Side-chain swaps in a minibinder for a Bro-N domain-containing protein

The target is a Bro-N domain-containing protein from Bacillota, or possibly one domain of it.

Target sequence: MFLAKDVAEWIENSNVSQMLNVIDEDEKALYTMYRVDGSTYKQWFLTEDGLYEVLMQSRKPIAKQFKKEVKTILKGGYL

Starting minibinder: SSKEAMMIRVARTFKKALKRLAKKYGAKFFERAISLLERIINGEVTSKLISEAIKAVAKALDDATDAAEAKKKKLN

All structures here, and all verdicts on whether binding rises, falls or holds, are computed rather than measured.

1. Is swapping the binder's valine 10 to tyrosine, arginine 20 to tyrosine and aspartate 66 to glutamate a gain or a loss? A predicted loss, so the starting design remains the current lead. There, Val10 rests against target Tyr52, while Arg20 and Asp66 form salt bridges with target Glu69 and Lys60. The variant cannot be placed reliably, but crowding at position 10 and the loss of arginine's charge are plausible causes.

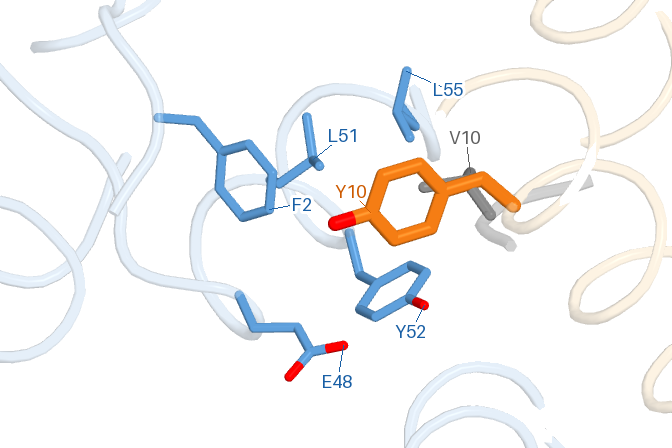
Valine 10 to tyrosine near target Leu51, Tyr52 and Leu55, with the old side chain gray, the new one orange and target residues blue. In every panel, a dashed line is a polar contact in that particular model; the text counts only contacts that most of the models share.

2. Is the binder worse than the current lead after methionine 7 to phenylalanine and threonine 65 to aspartate? No, it is predicted to bind better, and both swaps are kept. In helix 1, Phe7 takes over methionine's contact with target Trp10. In helix 3, Asp65 still touches target Lys60 and Ile62 and adds a hydrogen bond to the Ile62 backbone. A carboxylate suits the exposed amides at the start of a target helix, though either swap could be responsible.

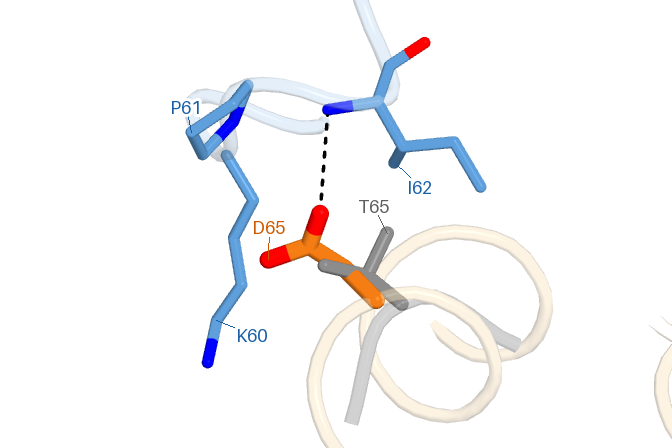
Threonine 65 to aspartate, with target Lys60, Pro61 and Ile62.

3. What follows from lysine 3 to serine, phenylalanine 7 to methionine and alanine 58 to arginine? Impaired binding is predicted, and the lead stands. Ser3 leaves target Trp10 and only grazes target Asp6, while Met7 stays on Trp10. Arg58 hydrogen-bonds to the backbone of target Val54 and Leu55, but alanine's packing on target Gln57 and Ser58 disappears. The neighbouring binder residues Ile54 and Leu61 lose contacts too, suggesting that the long arginine disturbs the fit.

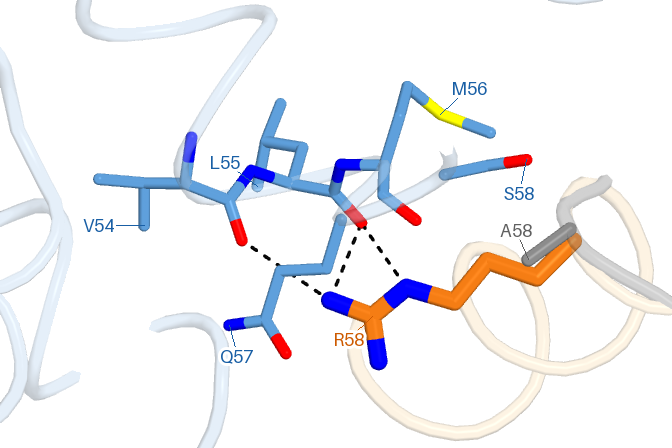
Alanine 58 to arginine, with the target stretch from Val54 to Ser58.

4. Do phenylalanine 7 to tyrosine, valine 10 to tryptophan and threonine 13 to phenylalanine add up to a gain or a loss? A large predicted loss, and none is kept. In the lead, Phe7 meets target Trp10, Val10 meets target Tyr52 and Leu55, and Thr13 nestles among target Tyr52, Val70, Ile73 and Leu74. No trustworthy complex emerges, but big rings may simply overfill sites that held small side chains.

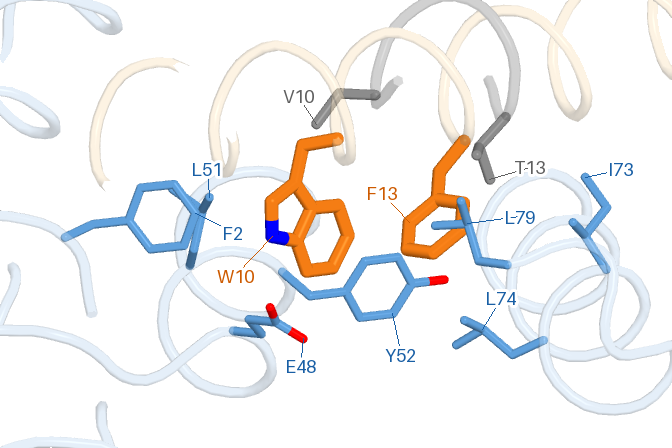
Threonine 13 to phenylalanine and valine 10 to tryptophan, near target Leu51, Tyr52, Ile73 and Leu74.

5. Does phenylalanine 14 to leucine leave the binder worse than the current lead? Yes, far worse by prediction, so Phe14 stays. Its ring lies against target Tyr52, Leu55, Phe66 and Val70, and with leucine the binder's position becomes uncertain. This version of the binder seems to depend on the ring's reach across that hydrophobic patch.

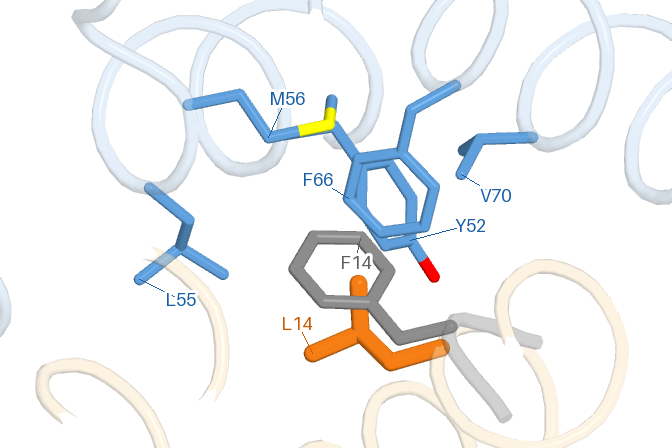
Phenylalanine 14 to leucine, with target Tyr52, Leu55, Phe66 and Val70.

6. How does binding respond to lysine 3 to glutamate, threonine 13 to valine and lysine 16 to glutamate? It is predicted to improve, and all three join the lead. Val13 retains threonine's hydrophobic neighbours and also reaches target Leu79; a methyl in place of a hydroxyl should suit that greasy site. Glu16 still touches target Ile73, and Glu3 still touches target Trp10, despite the like charge of target Asp6 nearby. Binder Ser47 gains a hydrogen bond to the backbone of target Glu9. The credit cannot be divided among the swaps.

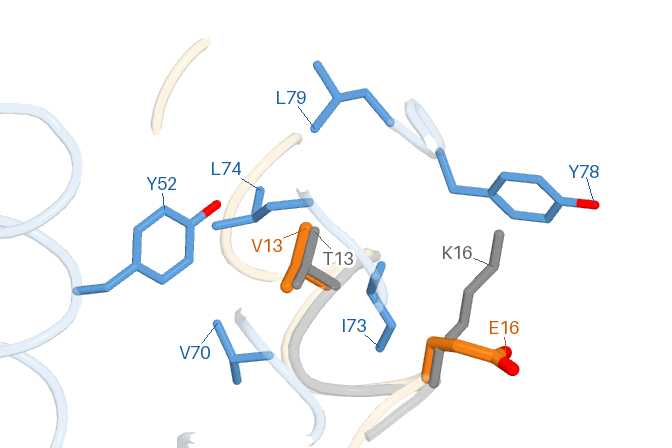
Threonine 13 to valine and lysine 16 to glutamate, with target Tyr52, Val70, Ile73, Leu74 and Leu79.

7. Would you call valine 10 to glutamine a gain or a loss? Seemingly neither: predicted binding is about the same, and valine stays. Gln10 keeps target Leu55 and trades target Tyr52 for Leu51, while binder Val13 also slips off Tyr52. The site apparently accepts a slender polar side chain, which hints that bulk was the difficulty with the rings tried there.

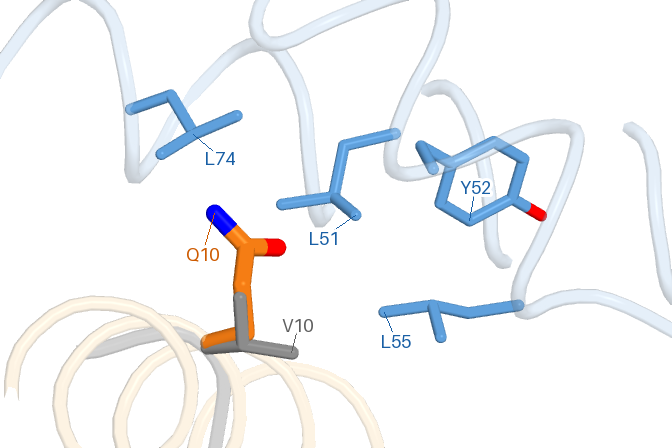
Valine 10 to glutamine, with target Leu51, Tyr52, Leu55 and Leu74.

8. Is the binder worse off with phenylalanine 7 to glutamate and leucine 61 to glutamate? Yes, it is expected to bind far worse, and both are dropped. In the lead, Phe7 covers target Trp10 and Leu55, and Leu61 sits among target Met56, Ser58, Ile62 and Phe66. The variant finds no convincing placement, probably because burying a charge against such largely nonpolar surfaces means shedding water with little in return.

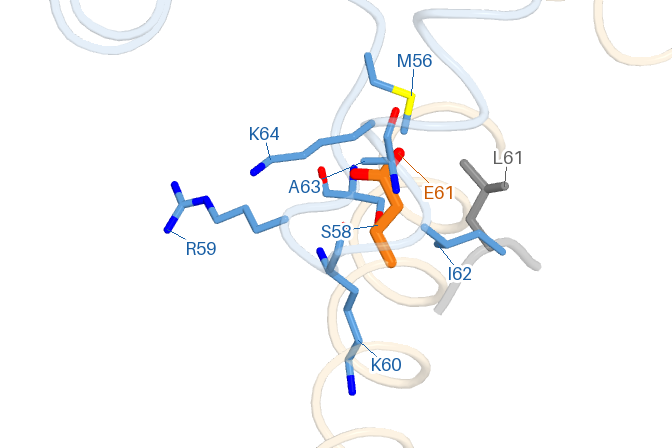
Leucine 61 to glutamate, laid onto the earlier design's pose near target Met56, Ser58 and Ile62.

9. What comes of methionine 6 to aspartate together with phenylalanine 14 to leucine? Improved predicted binding, making this the current lead. Binder Asp6 gives up target Leu51, keeps Phe2 and hydrogen-bonds to the Met1 backbone, although it lies near the like-charged target Glu48. Binder Glu3 gains a hydrogen bond to the backbone of target Leu3. Leu14 holds target Tyr52 and Phe66 but no longer reaches Leu55 or Val70. The same leucine fared badly alone in step 5, so the new anchoring at the target's N-terminus, or the swaps from step 6, may make it acceptable.

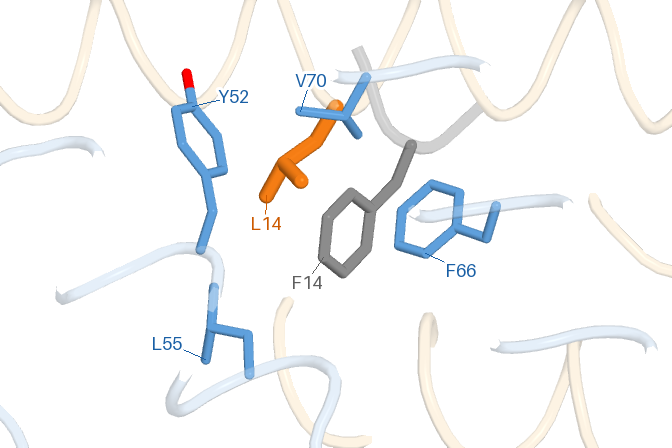
Phenylalanine 14 to leucine, beside target Tyr52, Leu55, Phe66 and Val70.

10. Gain or loss for glutamate 3 to serine with valine 13 to isoleucine? A wash in the prediction, so the lead is unchanged. Ser3 preserves glutamate's contacts and replaces the repulsion from target Asp6 with a hydrogen bond. Ile13 fills valine's site and extends to target Leu79. Both look chemically sensible, but the binder's own Asp6 loses its bond to target Met1, which may offset them.

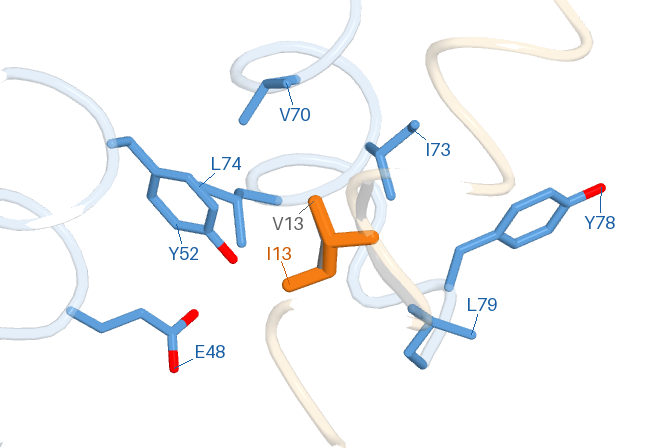
Valine 13 to isoleucine, with target Tyr52, Val70, Ile73, Leu74 and Leu79.

11. Does alanine 68 to glutamate make a worse binder than the current lead? No, a better one by prediction, and the swap is carried forward. Ala68, late in helix 3, has no steady contact, whereas Glu68 reaches target Ile62. Binder Ala64 now touches Ile62 too, Leu61 shifts from Ile62 to target Ala63, and Asp65 adds a hydrogen bond to the Ala63 backbone. The longer side chain seems to settle this end of the helix against the target.

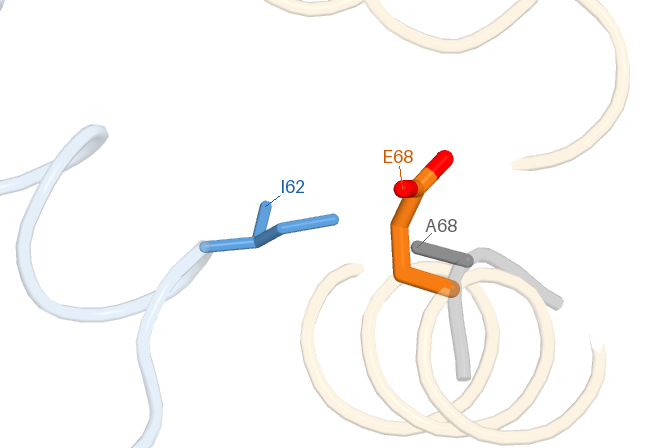
Alanine 68 to glutamate, beside target Ile62.

12. What is the effect of lysine 55 to valine and glutamate 68 to glutamine? Severely impaired binding is predicted, and neither is kept. Valine cannot make the salt bridge that Lys55 forms with target Glu12, and it is a poorer helix former. Glutamine keeps the length with which Glu68 reaches target Ile62, but not the charge. Without a dependable model of the complex, either could be to blame.

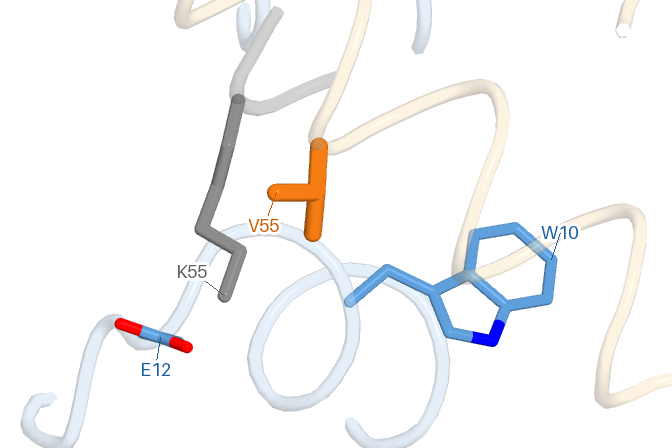
Lysine 55 to valine, with target Trp10 and Glu12.

13. Are glutamate 3 to isoleucine and leucine 18 to phenylalanine a gain or a loss? A large computed loss, so the lead stays. Phe18 touches target Phe66 just as leucine does. Ile3, however, makes no lasting contact, forfeiting the packing on target Phe2, Asp6 and Trp10 and the hydrogen bond to the Leu3 backbone. Binder Asp6 also lets go of target Met1. The tip of helix 1 appears to come loose, though the larger Phe18 may contribute.

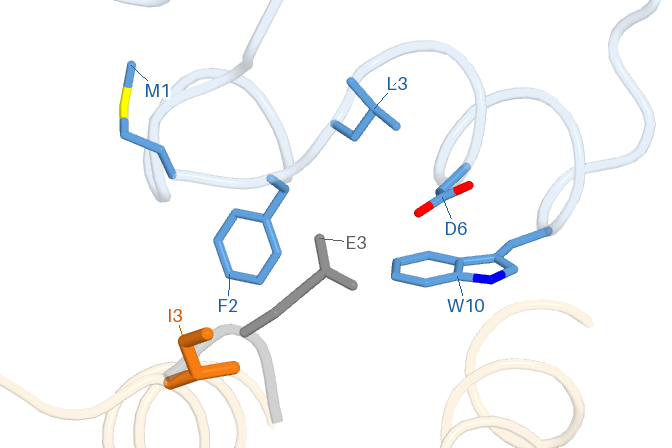
Glutamate 3 to isoleucine, with target Met1, Phe2, Leu3, Asp6 and Trp10.

14. Is binding worse after valine 13 to threonine and aspartate 65 to serine? Yes, it is predicted to be worse, and both are set aside. Thr13 hydrogen-bonds to target Tyr52 but loses Val70. Ser65 keeps only target Lys60, giving up aspartate's bonds to the Ile62 and Ala63 backbone. The result fits steps 2 and 6, where valine and aspartate arrived, although neither position is tested alone.

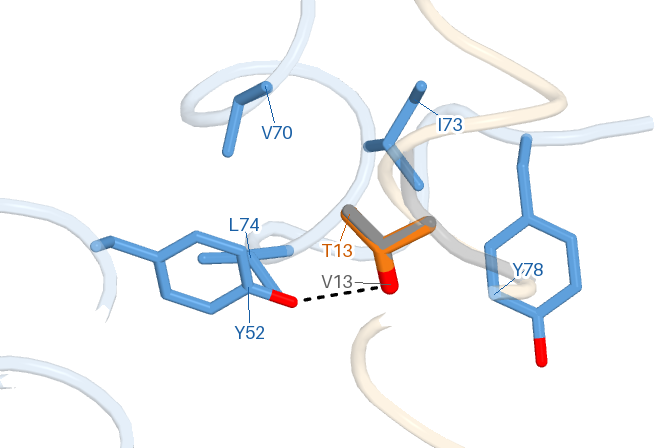
Valine 13 to threonine, with target Tyr52, Val70, Ile73 and Leu74.

15. How does the binder fare with arginine 9 to tyrosine and glutamate 68 to lysine? Its predicted binding is impaired, and the lead holds. Tyr9 lies against target Glu48, Leu74 and Leu79, but sacrifices arginine's salt bridge with Glu48. Lys68 drifts off target Ile62, perhaps repelled by the nearby target Lys60, and binder Ala64 loses Ile62 as well. The added packing apparently does not repay these losses.

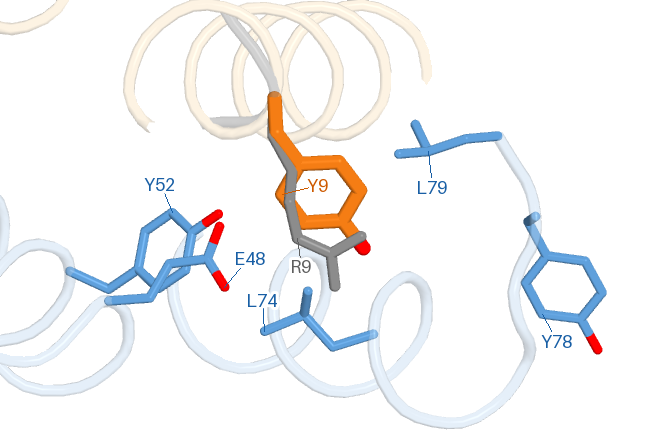
Arginine 9 to tyrosine, with target Glu48, Leu74 and Leu79.

16. Do aspartate 6 to leucine, arginine 9 to isoleucine and alanine 17 to lysine bring a gain or a loss? A heavy predicted loss, and all are discarded. The new side chains cannot supply Asp6's hydrogen bond to target Met1 or Arg9's salt bridge with target Glu48. Lysine may also be too long for Ala17's place against target Phe66, Glu69 and Val70. These remain inferences, since the variant's binding position is unresolved.

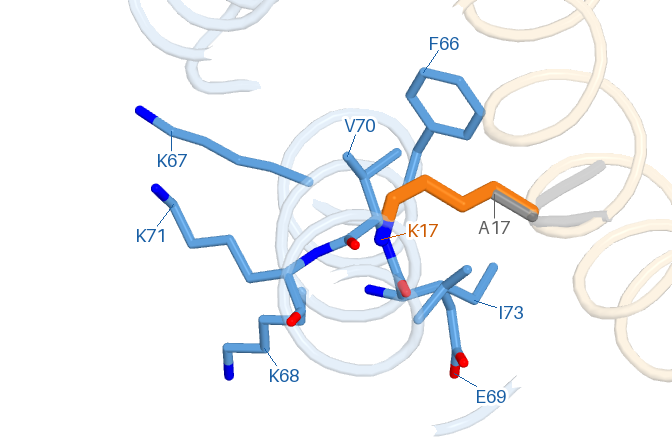
Alanine 17 to lysine, laid onto the earlier design's pose near target Phe66, Glu69 and Val70.

17. Is the binder worse than the current lead after glutamate 16 to aspartate and isoleucine 50 to lysine? Yes, much worse in the prediction, so neither is adopted. The shorter Asp16 keeps target Ile73 but loses Tyr78. Lys50 still touches target Trp10, now putting a charge beside the ring, and binder Glu3 loses its hold on target Leu3, Asp6 and Trp10. Disruption around that tryptophan is a possible cause, though the contacts only partly explain so large a drop.

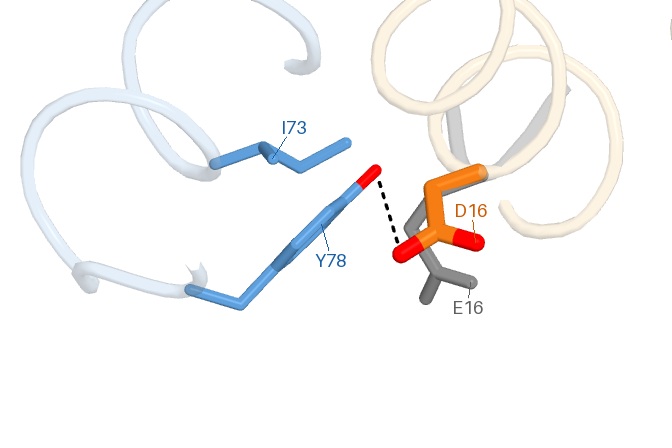
Glutamate 16 to aspartate, with target Ile73 and Tyr78.

The best design overall comes from step 11 and also carries the swaps from steps 2, 6 and 9. It is predicted to bind far better than the starting design, with a confidently modelled interface.

Final sequence: SSEEADFIRVARVLKEALKRLAKKYGAKFFERAISLLERIINGEVTSKLISEAIKAVAKALDDADDAEEAKKKKLN

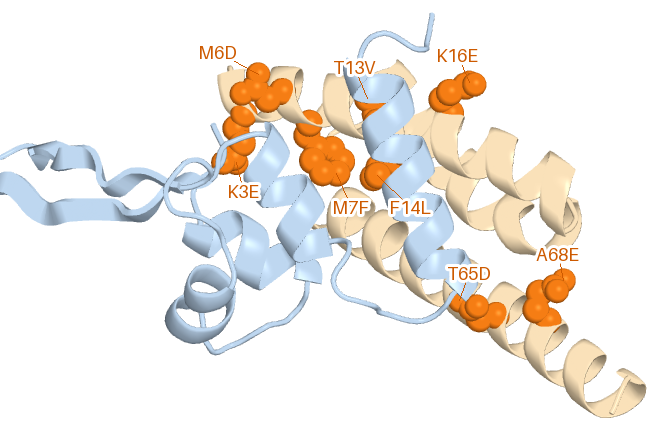
The whole final complex, with the target pale blue, the binder pale orange and side chains that differ from the start as orange spheres.

What does this target want from a binder? The predictions favor compact, mostly nonpolar side chains along helix 1, facing target Tyr52, Phe66, Val70, Ile73 and Leu74. That means valine or glutamine at binder position 10, valine or isoleucine at 13, and alanine at 17. Position 14 takes phenylalanine or, with suitable changes elsewhere, leucine. Binder Phe7, Ile50 and Ile54 surround target Trp10, and Leu61 meets target Phe66.

At the edges, the predictions favor polar anchors. Glutamate or serine at binder position 3 and aspartate at 6 bond to the target's N-terminal backbone, while Asp65 bonds to the backbone of target Ile62 and Ala63, with Glu68 packing alongside. Binder Arg9, Arg20 and Lys55 pair with target Glu48, Glu69 and Glu12.

The modelled results argue against big rings at binder positions 10 and 13, long side chains at 17 and 58, charges at 7, 50 and 61, and trading polar anchors for hydrophobic residues. These cautions come from combined swaps, so each is tentative, and position 14 shows how much one swap can depend on the rest of the binder.